Changing a nanobody against ApaG, residue by residue

A phenylalanine on one of its beta strands is the landmark of this site on ApaG, the bacterial Co2+/Mg2+ efflux protein. Nearby lie a methionine, a proline and some loop leucines, and the rest of the site includes an aspartate, an arginine and a run of strand containing asparagines. The binder was a 117-residue nanobody. All structures and outcomes here were computed, by comparing predicted interfaces, and none was measured.

Target sequence: MNNVEIISNIIYLENQSDPSLPLHMFSYNIEIENKLDDSIQLLNRHWEITDGNGVMNIVNGKGVVGLQPIIEQNEKFSYSSFCPIPTEFGIMNGWYEMKTSSGMSFKANIPTINLFTPTSKKN

Starting nanobody: QVQLQESGGGLVQAGGSLRLSCAASGSDISGYLMGWYRQAPGKQRELVAVIFRRATIYADSVKGRFTISRDNAKNTVYLQMDSLRPEDTAVYYCNAEQLAGNAPSYWGQGTQVTVSS

The two are predicted to dock like this:
Amino acid sequence: MNNVEIISNIIYLENQSDPSLPLHMFSYNIEIENKLDDSIQLLNRHWEITDGNGVMNIVNGKGVVGLQPIIEQNEKFSYSSFCPIPTEFGIMNGWYEMKTSSGMSFKANIPTINLFTPTSKKN
Amino acid sequence: QVQLQESGGGLVQAGGSLRLSCAASGSDISGYLMGWYRQAPGKQRELVAVIFRRATIYADSVKGRFTISRDNAKNTVYLQMDSLRPEDTAVYYCNAEQLAGNAPSYWGQGTQVTVSS
Repeated sequence: MNNVEIISNIIYLENQSDPSLPLHMFSYNIEIENKLDDSIQLLNRHWEITDGNGVMNIVNGKGVVGLQPIIEQNEKFSYSSFCPIPTEFGIMNGWYEMKTSSGMSFKANIPTINLFTPTSKKN
Repeated sequence: QVQLQESGGGLVQAGGSLRLSCAASGSDISGYLMGWYRQAPGKQRELVAVIFRRATIYADSVKGRFTISRDNAKNTVYLQMDSLRPEDTAVYYCNAEQLAGNAPSYWGQGTQVTVSS
């Protein structure tokens, strides 16, 4: 049973995009809720970002936004960041590497994030 | 491996200006998503500005007052801060990210900006 719940919200930043480059900028917000009966610490992130040309870029990094937050039982942590892609669509897959205060390590999977510009949705 | 060093922080009166610099070494930053974040005591680190190629993004609280830019020949990113307010007081951090391979996220050690009323 997965007691770490992850919700994402994606916004296309039209004013920060330039299709002639090409560059399509997305903002993503991640909300993490700890429903375990122990505290957890987010240690590392892993992202696999695939654009519309099938090119995959992998991001492995320590923490999120320069932090390794400790999330107490029944608390939430939220952050936002950006994902530039050169195509009108793409996908993000990923997980966080987490550790409980009792010492258990685990991966918290992030639901697949679909990156669509408003134009690509209509077509 | 990228190393980032911020400079240009200090004490300034409200309404004043500062220019922060983030000098990078170890790799050419022209392909990186570069940013400035800030953290006031007891608060979470928050985005200030990001630059990627020609695209710039600003937090709403700083739009029209702050300008992010970079000089690829000097391998340096700048944050011009005008019309400073006491609520801009924070440690400002430079960030570099590359969305290719297993590239890590890089952070500077921070520079203090204090805006007095």

Numbering runs sequentially along each chain and follows no antibody scheme. That phenylalanine is the target's Phe82, and at the start the binder's Leu47, Val50 and Ile57 all rested on it. The binder's Phe52 covered the target's Leu23, Met25 and Pro84. The binder's Arg54 and Glu97 formed salt bridges with the target's Asp18 and Arg45, respectively. Every change below was made in the binder, on the best design so far.

P104V: no predicted change in binding. Pro104, in CDR3, had only grazed the target's Asn60, and valine made no lasting contact, while the neighbouring Ala103 settled against the target's Val59. The proline ring seemed dispensable here, but replacing it brought no advantage, so the starting design stayed.

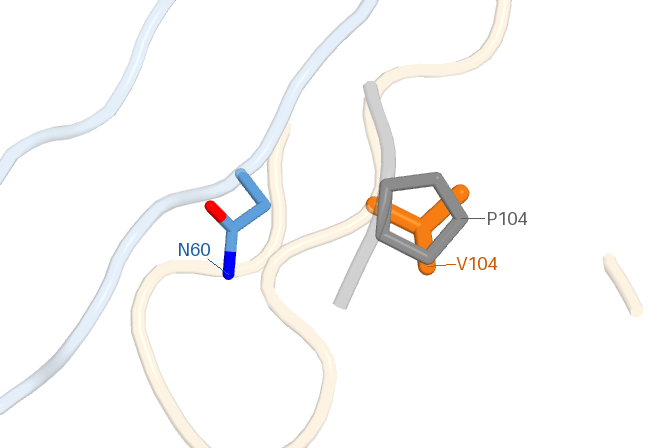
P104V beside the target's Asn60, with the old side chain in gray, the new one in orange and target residues in blue. Dashes in these pictures mark polar contacts in a single prediction; the text follows the consensus of the predictions, so the two can differ.

Grafting L99I onto the starting design left its predicted grip about the same. Leu99, in CDR3, lay against the target's Val59 and Pro84, and isoleucine kept only Pro84. An equally large hydrophobic side chain was apparently enough, even with different branching. Leucine was retained.

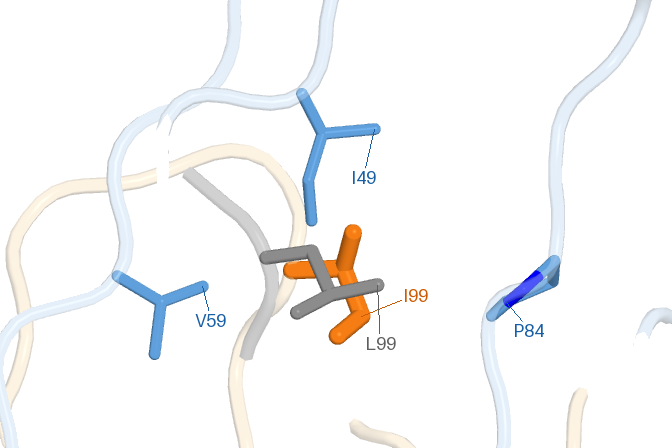
L99I with the target's Ile49, Val59 and Pro84.

With R53M, T56V and G101A together, predicted binding weakened. In CDR2, Arg53 had leaned on the target's Leu21 and Thr56 had brushed its Gln16, while Gly101 in CDR3 skimmed its Ile58 and Val59. The mutant could not be placed reliably, so there were no new contacts to read. Losing a charge or stiffening a glycine could each matter, but no single change could be blamed.

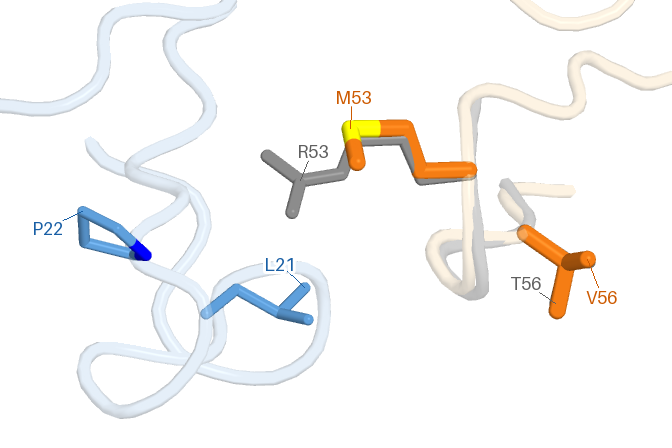
R53M and T56V, overlaid on the earlier design's pose, with the target's Leu21 and Pro22.

A mutant carrying F52E, E97W and A100P was expected to underperform the starting design. Its position on the target was uncertain. It put a charge where Phe52 had covered a hydrophobic patch, removed Glu97's salt bridge to the target's Arg45, and constrained the backbone at Ala100, near the target's Asn57 and Ile58. Any of these could have hurt.

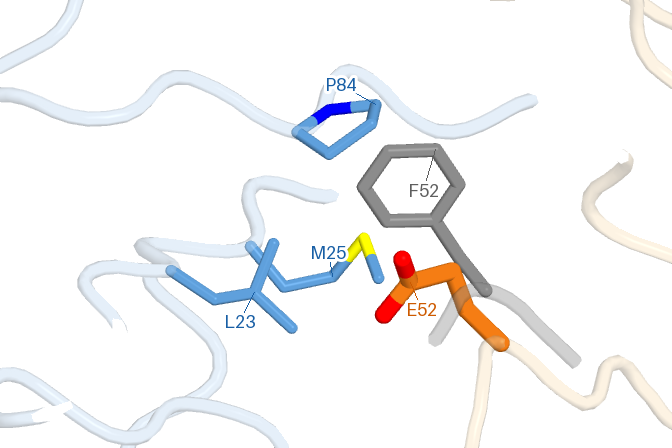
F52E with the target's Leu23, Met25 and Pro84.

F52V, I57D and A100S: a worse binder in the prediction, again without a dependable pose. The binder's Ile57 had touched the target's Leu13, Gln16, Met25 and Phe82, a mostly nonpolar setting that would be expected to suit aspartate poorly. But the ring at 52 went at the same time, and Ala100 became polar, so the causes could not be separated.

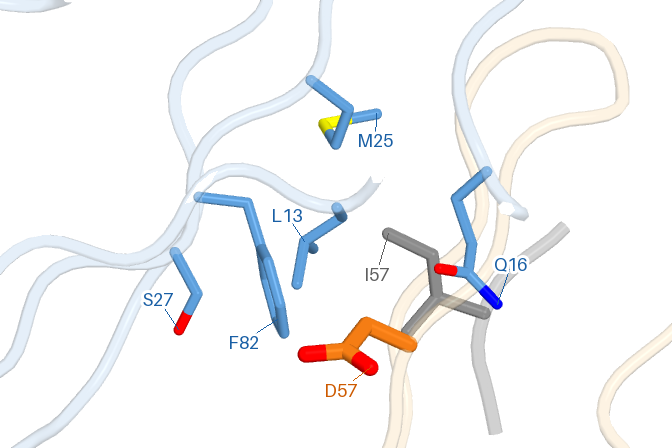
I57D with the target's Leu13, Gln16, Met25, Ser27 and Phe82.

Putting F52V alone onto the starting design loosened its predicted grip and left the docking unresolved. Valine is hydrophobic too, but probably too short to span the target's Leu23, Met25 and Pro84 as the ring had. This change could therefore have accounted for the previous result by itself.

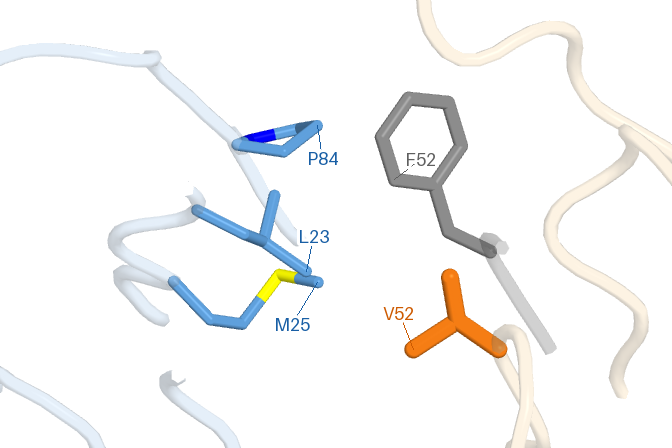
F52V with the target's Leu23, Met25 and Pro84.

With S105P, modelled binding weakened, and no trustworthy pose emerged. Ser105 had made only glancing contact with the target's Arg45, so lost contacts explained little. Proline restricts the backbone and lacks an amide hydrogen, which may have disturbed the end of CDR3. The starting design remained the best.

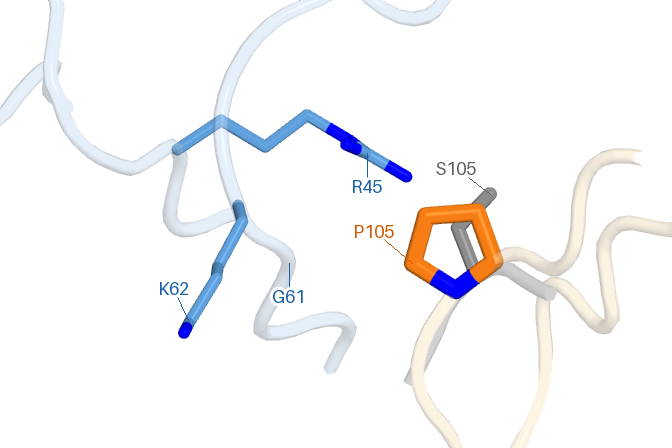
S105P with the target's Arg45, Gly61 and Lys62.

Once A100K was included, the nanobody was predicted to outbind the starting design. Alanine had scarcely reached the target's Asn57 and Ile58, whereas lysine lay against Asn57. The binder's Gly101 also gained a backbone-to-backbone hydrogen bond with the target's Ile58. No new salt bridge appeared, so the benefit probably came from the longer side chain and a closer fit of the loop along the strand. This became the best design so far.

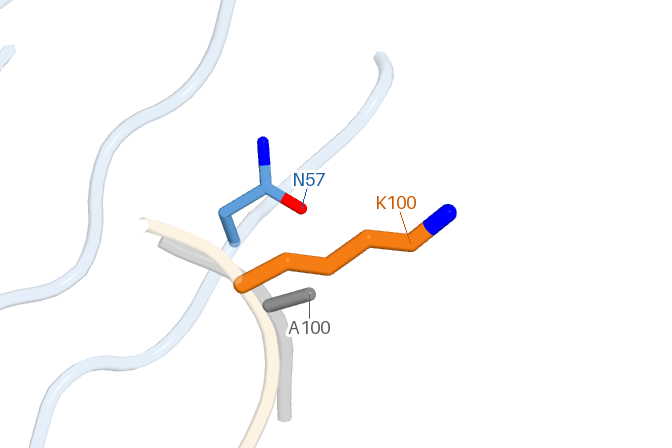
A100K with the target's Asn57.

A103G: a far worse binder by prediction, with no reliable placement. Ala103 had only light contact with the target's Asn60, too little to explain so large a drop. Glycine may have made CDR3 too flexible in this particular design. Alanine stayed.

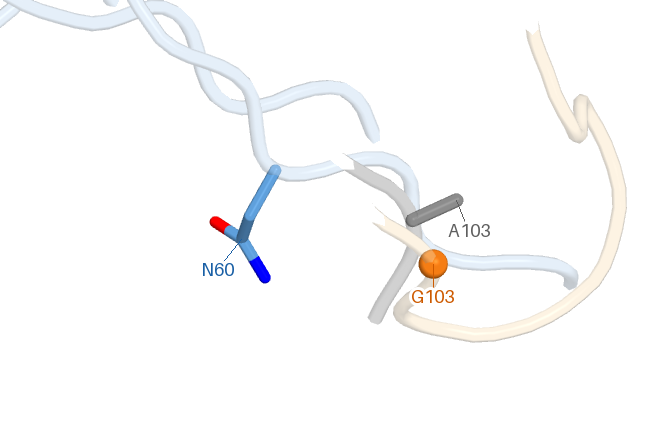
A103G with the target's Asn60.

Grafting F52W onto the best design so far greatly loosened its predicted grip. Phenylalanine had fitted against the target's Leu23, Met25 and Pro84, and the tryptophan mutant had no convincing pose. Since valine had also done badly, the patch seemed to select for size and shape, with the double ring perhaps too broad.

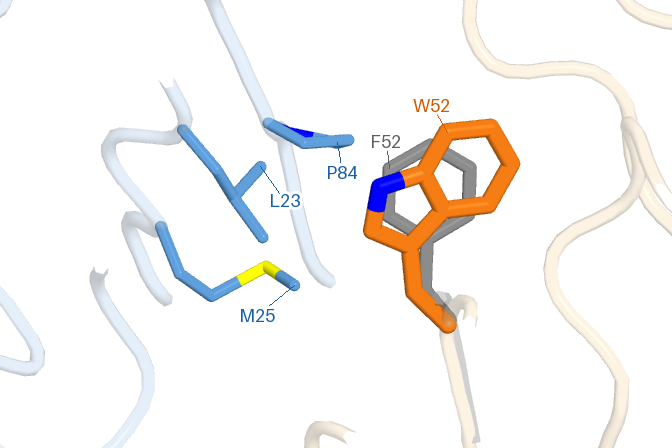
F52W, overlaid on the earlier design's pose, with the target's Leu23, Met25 and Pro84.

With L99V, predicted binding fell sharply and the pose became uncertain. Leu99 had been resting on the target's Pro84. Isoleucine had been tolerated earlier and shares valine's branching, so the shorter reach was the likelier problem, although the two were tried on different backgrounds.

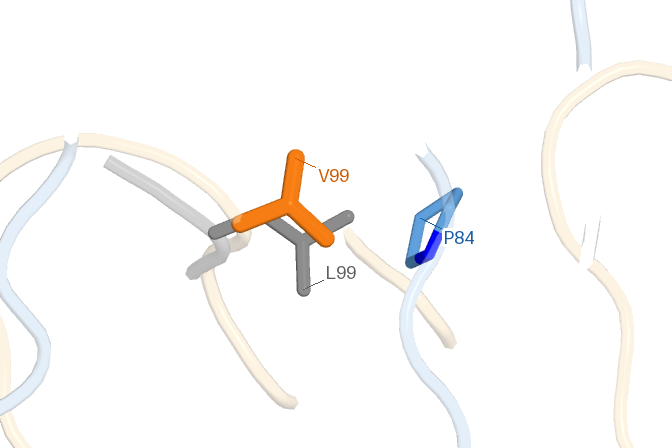
L99V with the target's Pro84.

Given V50Y, the nanobody was expected to underperform the best design so far. Tyrosine still met the target's Phe82, as Val50 had, but the binder's Ile57 lost its contact with the target's Gln16. The larger ring may have nudged CDR2 aside in a spot that valine already filled well. Val50 was kept.

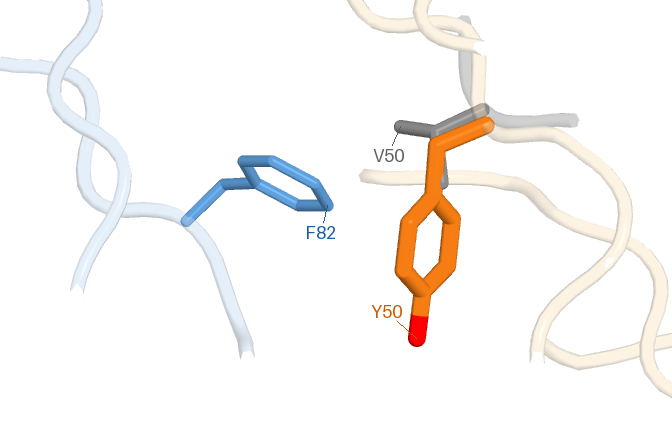
V50Y with the target's Phe82.

A55S, I57W and L99N: a much worse predicted binder, which could not be docked with any certainty. The binder's Ala55 had sat against the target's Gln16, Ile57 against its Leu13, Gln16 and Phe82, and Leu99 against its Pro84. Crowding at 57 and polarity at 99 were both plausible causes, but none of the three changes was tested alone.

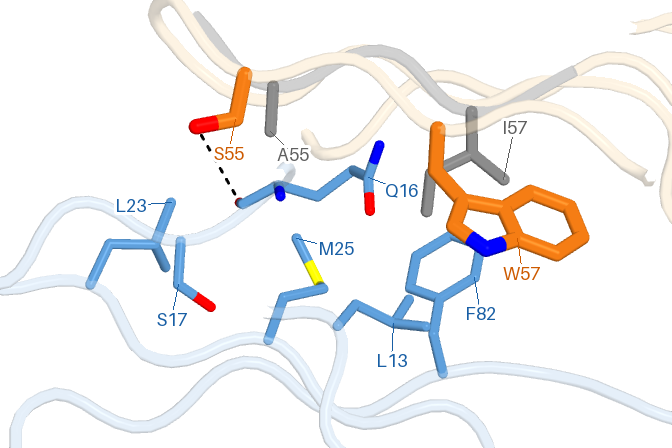
I57W and A55S with the target's Leu13, Gln16, Ser17, Leu23, Met25 and Phe82.

Grafting F52Y, E97L and S105D onto the best design so far improved its predicted grip. Tyr52 kept phenylalanine's contacts with the target's Leu23, Met25 and Pro84. Leu97 gave up the salt bridge to the target's Arg45 and only skimmed that residue and Ser81. Asp105 took over the bridge, where serine had hardly made contact. The acidic partner had in effect moved along CDR3, perhaps to a better angle, though the gain could be credited only to the set. All three changes were carried forward.

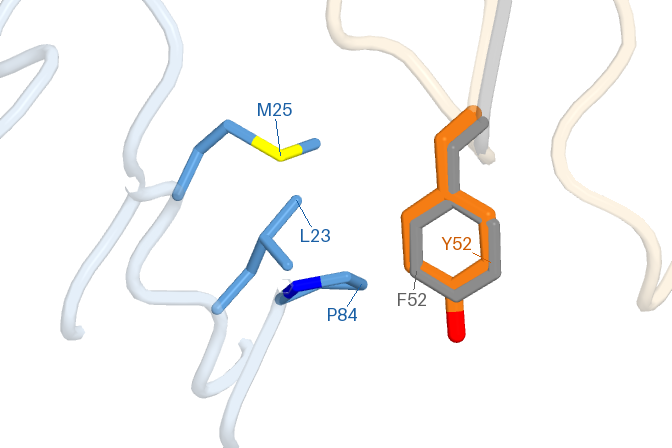
F52Y with the target's Leu23, Met25 and Pro84.

With A103G on this new background, predicted binding held steady. Alanine had grazed the target's Asn60, and glycine lightly touched its Ile58, Val59 and Asn60. The binder's own Arg45, in the framework, gained contact with the target's Gly66 and Leu67. Meanwhile the binder's Ile57 lost the target's Leu13, and Lys100 lost the target's Asn57. The same change had been very costly before, so the intervening changes may have made the pose more forgiving. It was not kept.

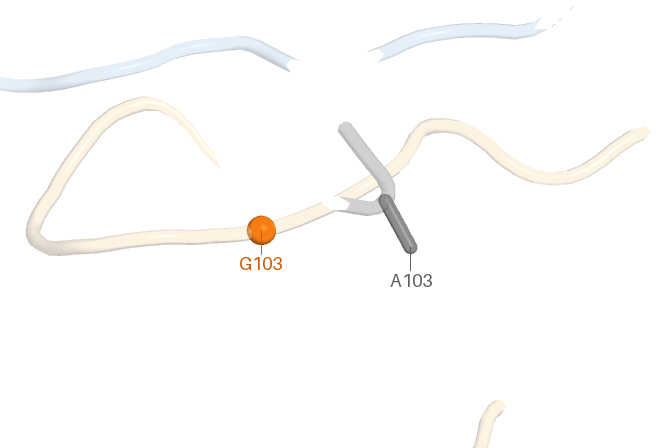
A103G, with the old binder overlaid on the new pose and no target residue near enough to draw.

A mutant with P104E was expected to track the best design so far closely. Pro104 by now lay along the target's Val59, Asn60 and Gly61, and glutamate only brushed Asn60. In exchange, the binder's Ala103 formed a backbone hydrogen bond with the target's Ile58, and the binder's Arg45 met the target's Gly66 and Leu67. Gains and losses seemed to cancel, and proline stayed.

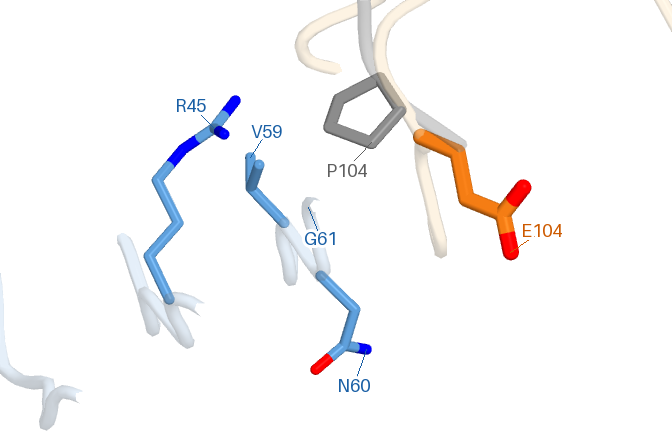
P104E with the target's Arg45, Val59, Asn60 and Gly61.

D105L: a far worse binder in the modelling, with no settled pose. Leucine is close to aspartate in size but cannot form its salt bridge with the target's Arg45. With Glu97 already gone, neither position offered that arginine an acid, which would explain why uncharged serine had been acceptable at the start while leucine was so costly here. Asp105 was retained.

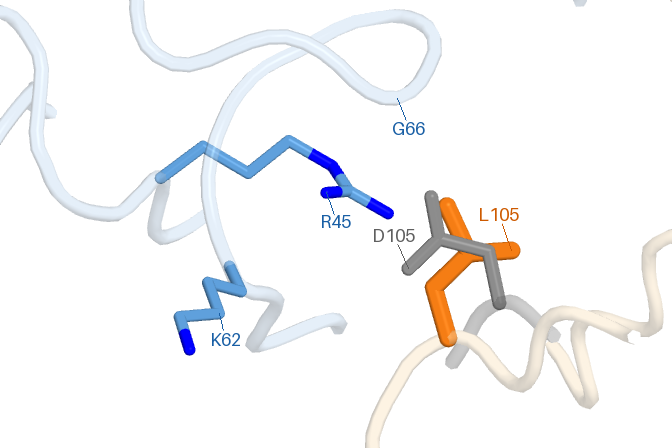
D105L with the target's Arg45, Lys62 and Gly66.

Adding T56V to the best design so far improved its predicted grip. Threonine and valine both only grazed the target's Gln16, so the contacts did not explain the gain. Swapping a hydroxyl for a methyl may have subtly favored the shape of CDR2. This change had earlier been part of a worse triple mutant, a reminder that a group's result says little about each member. It was kept.

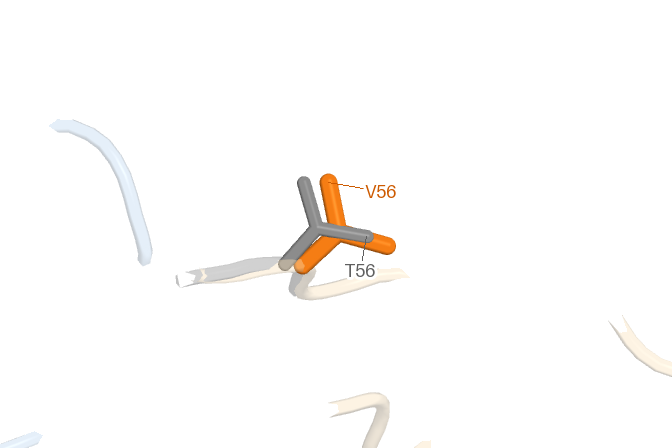
T56V, with no target residue near enough to draw.

The best design overall carried F52Y, T56V, E97L, A100K and S105D. It was predicted to bind far better than the start, though the modelled interface was only moderately certain.

Final nanobody: QVQLQESGGGLVQAGGSLRLSCAASGSDISGYLMGWYRQAPGKQRELVAVIYRRAVIYADSVKGRFTISRDNAKNTVYLQMDSLRPEDTAVYYCNALQLKGNAPDYWGQGTQVTVSS

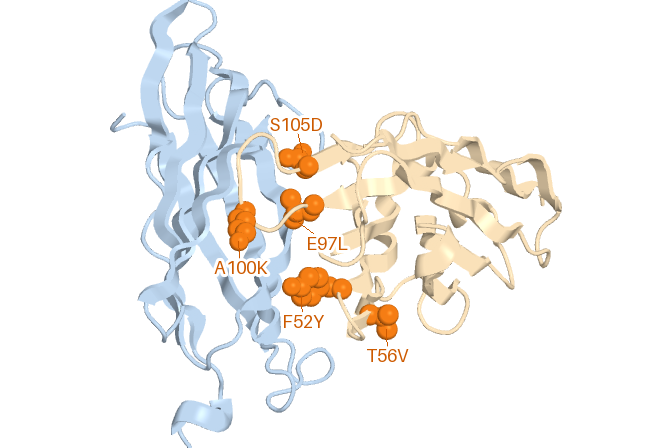
The whole final complex, with the target in pale blue, the binder in pale orange and the side chains that differ from the start as orange spheres.

For this target, the predictions favored a closely fitted hydrophobic centre. That meant phenylalanine or tyrosine at binder position 52 over the target's Leu23, Met25 and Pro84, and a leucine-sized side chain at 99 on Pro84. The binder's Leu47, Val50 and Ile57 stayed around the target's Phe82, and valine was preferred to threonine at 56. They also favored an acid facing the target's Arg45, supplied in the end by Asp105, and Lys100 against the target's Asn57, with the binder's Gly101 and Asn102 hydrogen bonded to the target's Ile58 and Asn60. The binder's Arg54 salt bridge to the target's Asp18 and its Trp107 contact with the target's Val65 and Gly66 persisted but were never tested.

The predictions argued against valine or tryptophan at 52, valine at 99, tyrosine at 50, proline at 105, and leucine there when it cost the salt bridge. Position 104 accepted both replacements tried, while glycine at 103 was tolerated on only one background and helped on neither.